The target was a DUF985 domain-containing protein from Burkholderiaceae.

Target sequence: MPDSRANAEQLIRRFDLKPHPEGGFFAETYRSAARVLRAGEPSETENTRAASTAIYYLLCDGAHSAWHRIRSDEVWHFYAGEPLLVHVLDESDAGGALVTHRLGNPLTHPDTVCQAVVPAGMWFAAECADPVAFALVGCTVAPGFEFSEFELAELDSLKARHPRHAELIGRLGPAR

Starting binder sequence: MRERLYEQARYLFLAYFSEEELERLFEDFMRYYDEKTGGRLEAELANEEFFREANRELMRYLERELERKNR

In silico complex, binder last:
């Protein structure tokens, strides 16, 4: 009888996913040769970035994606496994709401969606809904992912700004 | 404050570098950037705007080093 771990290991081998030391597995599958600039940025070559990038991302064994943000919209696409939660903190005037997207196969979990967007600049984290399960997703970023636009949250500051969600914020910080 | 900056890089780049490599690259960057600020880097990192700029520069540096390693 197949189990969640065996299925996750098969996908890791099938797609040559690389381990991340903080948890999970990933591989960049696409980086556009087309180059773009953000509106208003100088046209120097160092300011260009790929028009789009995509990865496979697999969470398993209780691993999570720690709170971070980037300067581009990021679309999460569910591919396989059990439901995965993407938590987004909106720091706009709308009261600092938490939005949780539940990704999954709606034919088996009718309360799920196949895709969710994390808007540019919002803090987000992700975890499997069931910590003994796995989930395989795709993440697309446009304009494409650049390390220079990645920011890991400082948890004490984030908790102070969102005290009603402090437990969730603390639980999904970087691994120790 | 330098530990906070290293934590940013560590989270992303341990997928690509060993811890030893990353620590060396980080120390090289910090020496360069500290000279650029006239020895005031640690104090300047307390300012959030400066921190974000330092972080962007660190990420660009590490990305270039990763590209060099892979070619």
């Amino acid at each position: 009888m197949p189990d969640s771990r065996a299925n996750a290991e098969q996908l890791i081998r099938r797609f040559d996913l690389k381990p991340h030391p903080e948890g999970g597995f990933f591989a960049e599958t696409y980086r556009s040769a087309a180059r773009v600039l953000r509106a208003g940025e100088p046209s120097e070559t160092e300011n260009t970035r790929a028009a789009s990038t995509a990865i496979y991302y697999l969470l398993c064994d209780g691993a999570h994606s720690a709170w971070h943000r980037i300067r581009s919209d990021e679309v999460w696409h569910f591919y396989a496994g059990e439901p995965l939660l993407v938590h987004v903190l909106d720091e706009s005037d709308a009261g600092g709401a938490l939005v949780t997207h539940r990704l999954g196969n709606p034919l088996t979990h009718p309360d799920t969606v196949c895709q969710a967007v994390v808007p540019a600049g919002m803090w987000f984290a992700a975890e499997c809904a069931d910590p003994v399960a796995f989930a395989l997703v795709g993440c697309t970023v446009a304009p494409g992912f650049e390390f220079s636009e990645f920011e890991l949250a400082e948890l004490d500051s984030l908790k102070a700004r969102h005290p009603r969600h402090a437990e969730l914020i603390g639980r999904l910080g970087p691994a120790r | 404050m330098r530990e906070r900056l290293y934590e940013q890089a560590r989270y992303l780049f341990l997928a690509y570098f060993s811890e030893e490599e990353l620590e060396r690259l980080f120390e090289d960057f910090m020496r360069y950037y500290d000279e650029k600020t006239g020895g005031r880097l640690e104090a300047e990192l307390a300012n959030e705007e400066f921190f974000r700029e330092a972080n962007r520069e660190l990420m660009r540096y590490l990305e270039r080093e990763l590209e060099r390693k892979n070619r």

All structures and binding effects described here were predicted, not measured.

The first candidate, Phe13Leu + Ala15Tyr, sharply lowered predicted affinity relative to the starting design, which remained the reference. On the binder's first helix, Leu13 kept phenylalanine's contact with target Phe147. Ala15 had rested against target Phe26, whereas the much larger tyrosine lay against target Pro19 and Pro21. The binder also lost a backbone hydrogen bond to target His20 and a salt bridge to target Glu22, possibly through crowding.

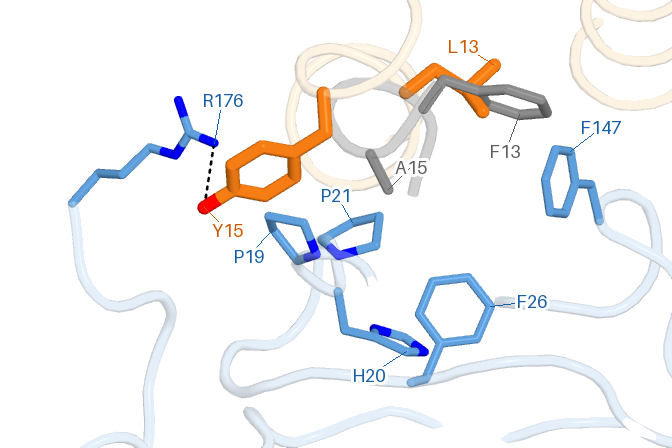
Phe13Leu + Ala15Tyr, with old side chains gray, new ones orange and target residues, including Pro19, Pro21, Phe26 and Phe147, blue. Throughout, dashed lines are the polar contacts of just the one model drawn; the description keeps to bonds found in a majority of the models.

With Tyr11Met + Arg52Ser, predicted affinity fell steeply. Tyr11 had touched target Glu22, Ala66, Phe150 and Leu152 and hydrogen-bonded to the Ala66 backbone; methionine kept only Leu152. On helix 4, Ser52 removed a like-charge pairing with target Arg69 and gained hydrogen bonds, but the binder shifted, suggesting that the tyrosine had anchored it.

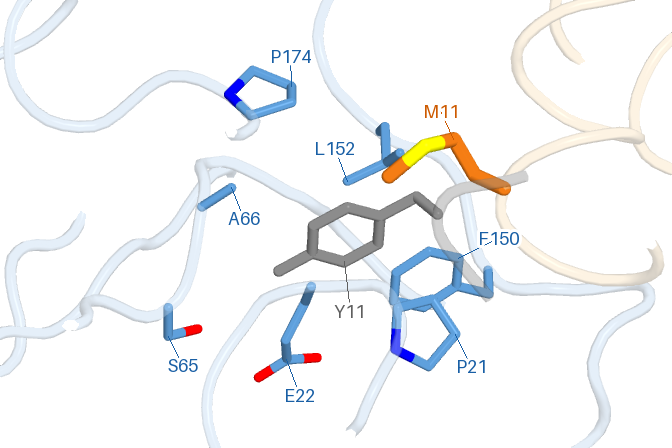
Tyr11Met among target Glu22, Ala66, Phe150 and Leu152.

Gln8Met + Glu63Lys reduced predicted affinity. Met8 lay against target Phe150, Glu151 and Leu152 but gave up glutamine's hydrogen bond to the Leu152 backbone. Lys63 turned a like-charge pairing with target Glu146 into a salt bridge, so an apparently attractive charge swap was not enough here.

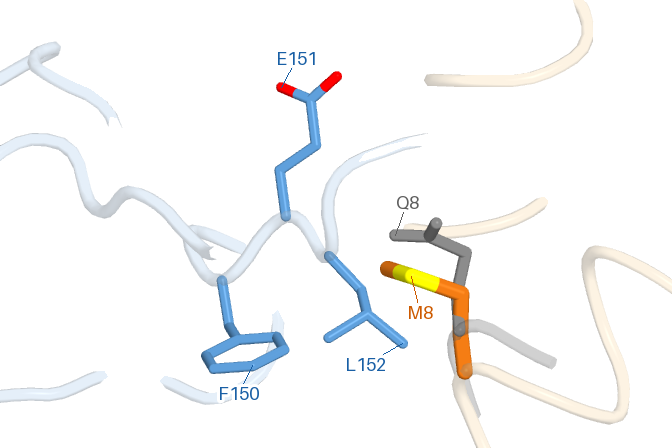
Gln8Met beside target Phe150, Glu151 and Leu152.

Ala15Pro + Glu67Arg also lowered predicted affinity. Position 15 exchanged target Phe26 for Pro21, binder Tyr16 lost Phe26 too, and binder Arg10 lost its salt bridge to target Glu22. Position 67 made no lasting contact in either form, so the loss may have arisen around Phe26.

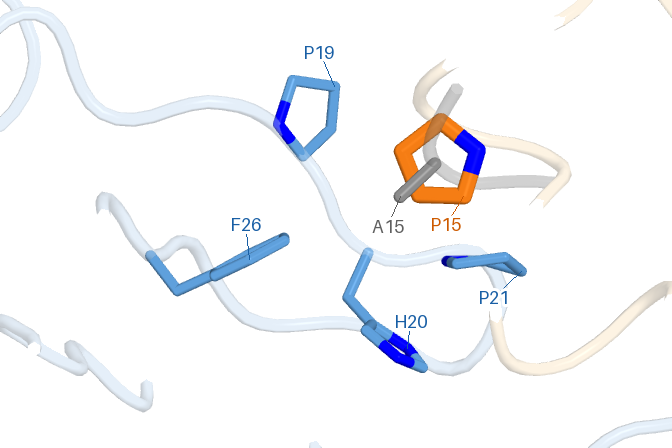
Ala15Pro near target Pro21 and Phe26.

Leu12Pro raised predicted affinity and became the reference. Like leucine, proline sat against target Phe147 and Phe150, while binder Arg4 gained a salt bridge to target Glu154 and binder Tyr11 reached target Pro174. Proline usually strains a helix, but here its compact ring may have let neighboring residues settle against the target.

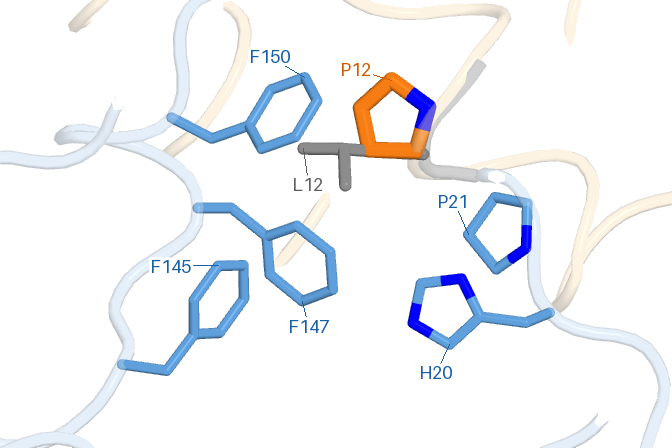
Leu12Pro against target Phe147 and Phe150.

Arg4Leu + Gln8Arg brought a large fall in predicted affinity. Leu4 could not keep the salt bridge and only grazed target Glu154. Arg8 preserved the hydrogen bond to the target's Leu152 backbone and paired with target Glu151, but binder Tyr11 lost its packing against target Ala66. Either mutation could have been responsible.

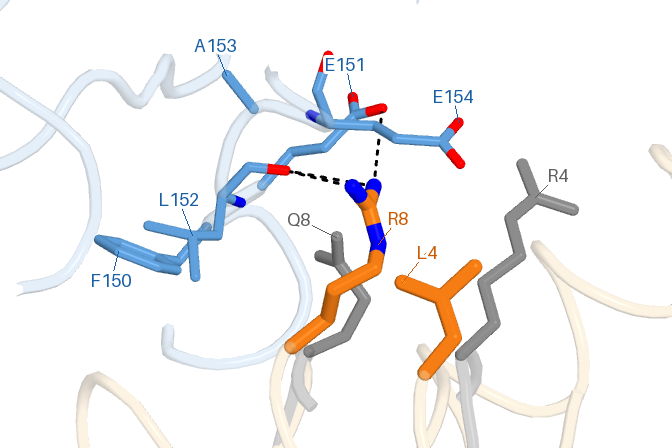
Arg4Leu + Gln8Arg alongside target Glu151, Leu152 and Glu154.

For Tyr11Trp + Arg60Asp, predicted affinity dropped far below the reference. Tryptophan kept much of tyrosine's packing and hydrogen-bonded to target Glu22, but lost target Pro21 and Pro174. Position 60 only brushed target Ser148 before and after. The larger ring may have fitted poorly, although the charge reversal could also have mattered.

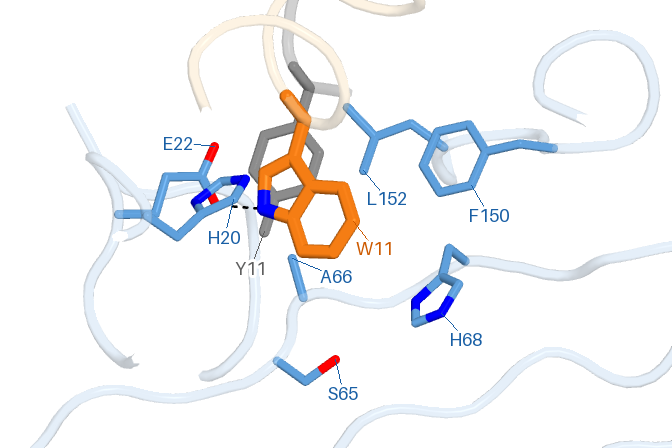
Tyr11Trp among target His20, Glu22, Ala66, Phe150 and Leu152.

Gln8Met + Tyr11Phe cut predicted affinity sharply. Phenylalanine retained most of the ring contacts but, lacking a hydroxyl, lost the hydrogen bonds that the reference's Tyr11 made to the backbone of target Pro21 and Glu22. Met8 touched target Glu154 instead of bonding to the Leu152 backbone. Nonpolar packing seemed a poor substitute for these polar links.

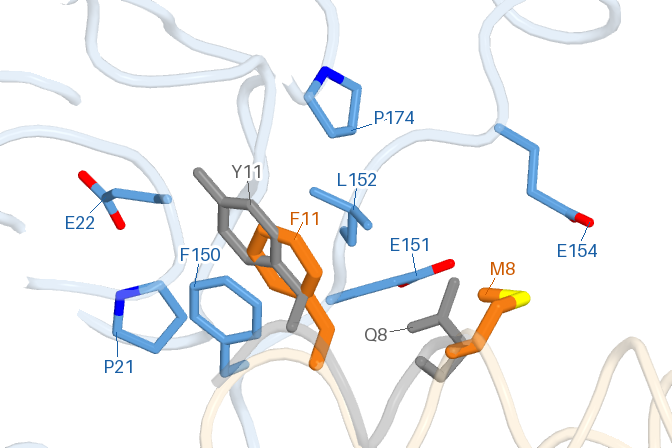
Gln8Met + Tyr11Phe near target Pro21, Glu22, Leu152 and Glu154.

After Glu7Tyr + Pro12Met, predicted affinity was much lower. Glu7 had scarcely reached target Leu152; tyrosine met both Leu152 and Pro174 and bonded to the backbone of target Ala175. Met12 added target Phe145 to proline's partners. However, the binder lost Arg4's salt bridge and Tyr11's contact with Pro174, so the added bulk may have displaced more useful interactions.

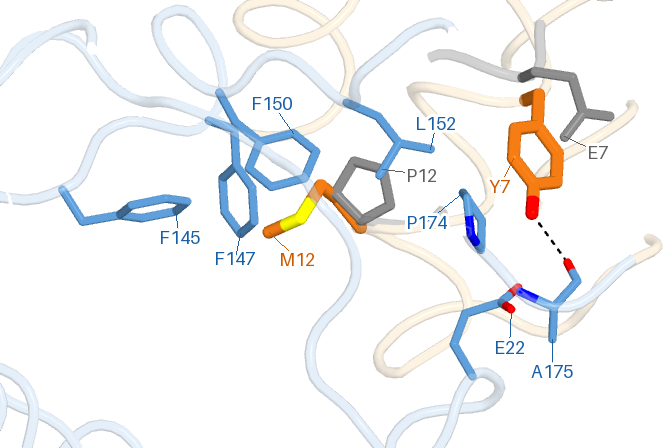
Glu7Tyr + Pro12Met with target Phe145, Phe147, Phe150, Leu152 and Pro174.

Tyr11Trp + Arg56Gln sent predicted affinity steeply down. This time tryptophan touched only target Pro21, Leu152 and Pro174, without tyrosine's hydrogen bonds, while Gln56 loosened arginine's contact with target Ser148. A second large loss with tryptophan, alongside a different mutation, strengthened the case for tyrosine.

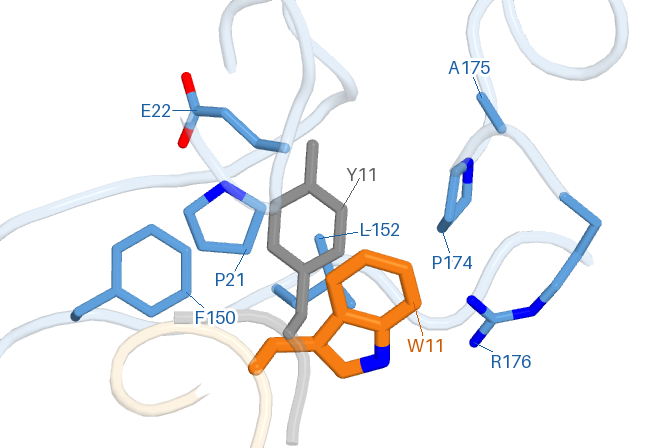
Tyr11Trp beside target Pro21, Leu152 and Pro174.

With Glu7Leu + Ala15Pro, predicted affinity rose, and both mutations joined Pro12 in the reference. Leu7 traded a marginal contact with target Leu152 for packing against target Arg176. Pro15 kept alanine's partners, target Pro21 and Phe26, and added Lys18 and His20. Earlier, the same proline had lost Phe26. Pro12 may have changed how it was seated, but the accompanying mutation differed too, so the credit could not be assigned.

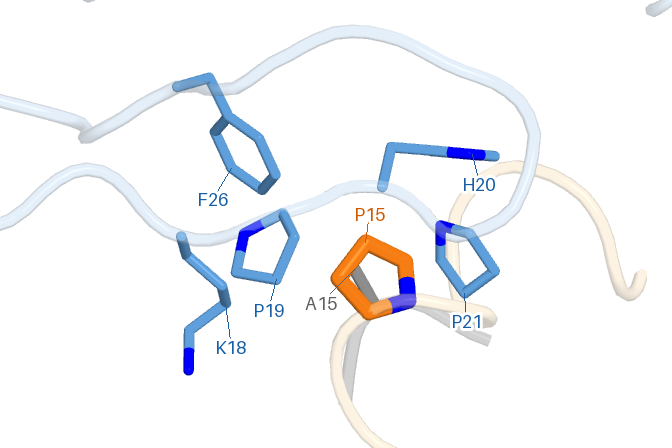
Ala15Pro among target Lys18, His20, Pro21 and Phe26.

Pro15Gln alone caused a large drop in predicted affinity. Proline had nestled against target Lys18, His20, Pro21 and Phe26, whereas this candidate could not be placed reliably, leaving no new contacts to interpret. A longer, flexible, polar side chain probably suited that ring-lined patch poorly.

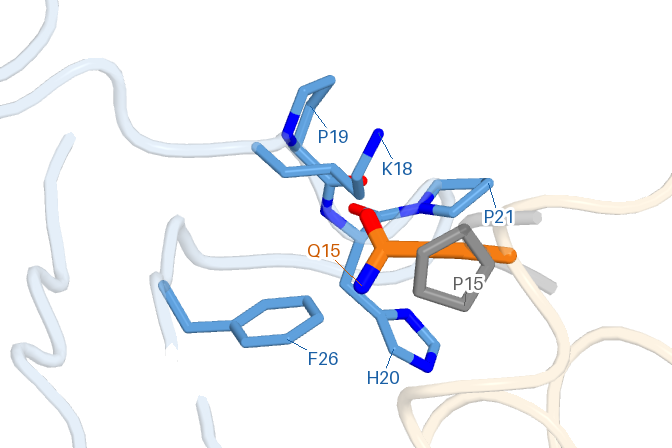
Pro15Gln, overlaid on the earlier design's pose, near target Lys18, His20, Pro21 and Phe26.

Pro12Gln + Tyr16Met likewise lowered predicted affinity greatly, and its binding arrangement was uncertain. Pro12 had contacted target Phe147 and Phe150, and Tyr16 had spanned target Lys18, Phe26 and Phe147. Removing both rings plausibly undermined packing across this aromatic surface, though their shares were unknown.

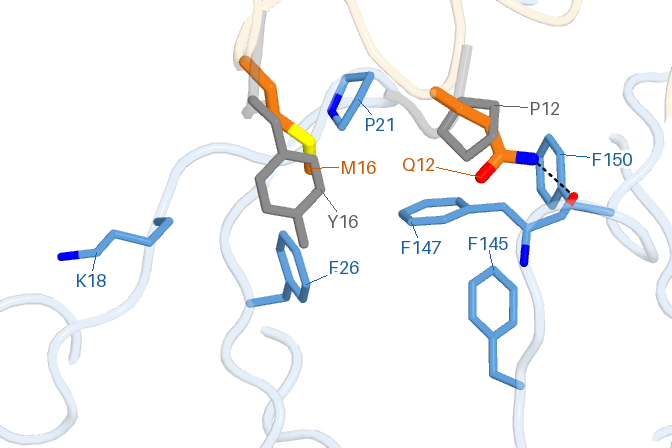
Pro12Gln + Tyr16Met with target Lys18, Phe26, Phe147 and Phe150.

Under Gln8Lys + Leu66Pro, predicted affinity declined. Lys8 kept the hydrogen bond to the target's Leu152 backbone and added a salt bridge to target Glu151. Pro66 lost leucine's contact with target Phe147 and may have disturbed helix 4, a plausible but unisolated cause.

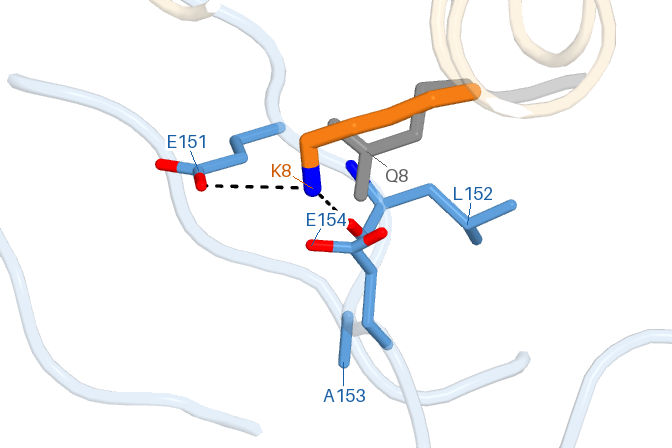
Gln8Lys beside target Glu151, Leu152 and Glu154.

Arg56Glu left predicted affinity essentially unchanged and was not carried forward. Arginine had skimmed target Ser148, while glutamate formed a salt bridge with target Arg71. The attraction may have done little more than repay the cost of drawing both charges away from water.

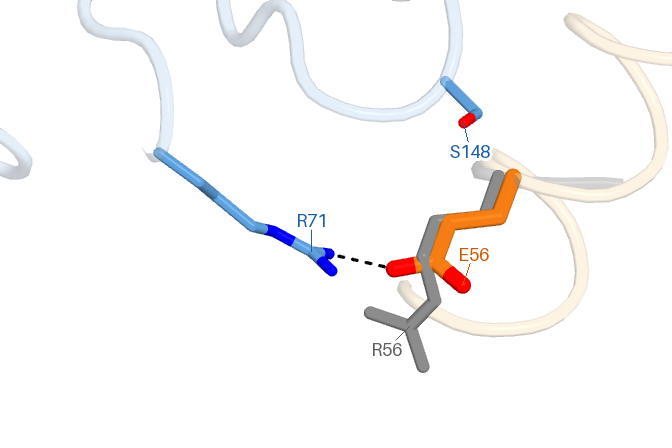
Arg56Glu near target Arg71 and Ser148.

Glu63Asp + Glu67Arg increased predicted affinity and became the reference. The shorter Asp63 still touched target Phe147 and remained near the like-charged target Glu146, while position 67 again had no stable partner. Binder Tyr11 regained its hydrogen bond to the target's Ala66 backbone, but contacts at the mutated positions did not explain the rise.

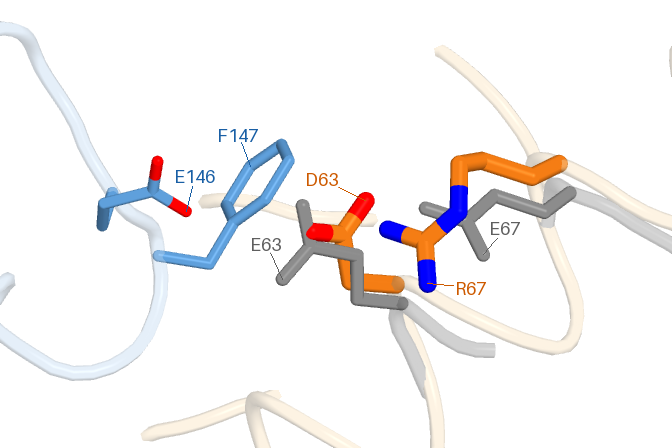
Glu63Asp + Glu67Arg with target Glu146 and Phe147.

That candidate was the best overall. It carried Glu7Leu + Leu12Pro + Ala15Pro + Glu63Asp + Glu67Arg, with a confidently modelled interface and predicted affinity far above that of the start.

Final binder sequence: MRERLYLQARYPFLPYFSEEELERLFEDFMRYYDEKTGGRLEAELANEEFFREANRELMRYLDRELRRKNR

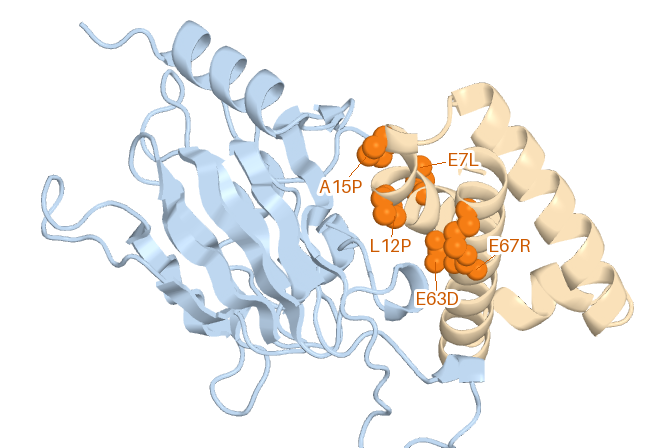
The final complex, with the target pale blue, the binder pale orange and side chains that differ from the start as orange spheres.

Taken together, the predictions favored an interface carried mainly by the binder's first helix. At position 11 they favored tyrosine, whose ring packed against target Phe150 and Leu152 while its hydroxyl could bond to the target backbone. Compact prolines suited position 12, against target Phe147 and Phe150, and position 15, against target His20, Pro21 and Phe26, although Pro15 was part of a gain only alongside Pro12 and Leu7. Binder Phe13, Leu14 and Tyr16 extended this nonpolar face.

Around that core, the favored binder kept Gln8 bonded to the target's Leu152 backbone, Arg4 paired with target Glu154, and Leu7 against target Arg176. Helix 4 covered target Phe147 with Met59 and Asp63.

The predictions argued against glutamine at 15 and, on the evidence of paired mutations, against replacing Tyr11 or Gln8, placing long side chains at 12, or putting tyrosine at 15. Extra salt bridges from positions 8, 56 or 63 brought no predicted gain in the candidates that carried them. Close fit and preserved hydrogen bonds to the target backbone appeared to matter more than added bulk or charge pairing.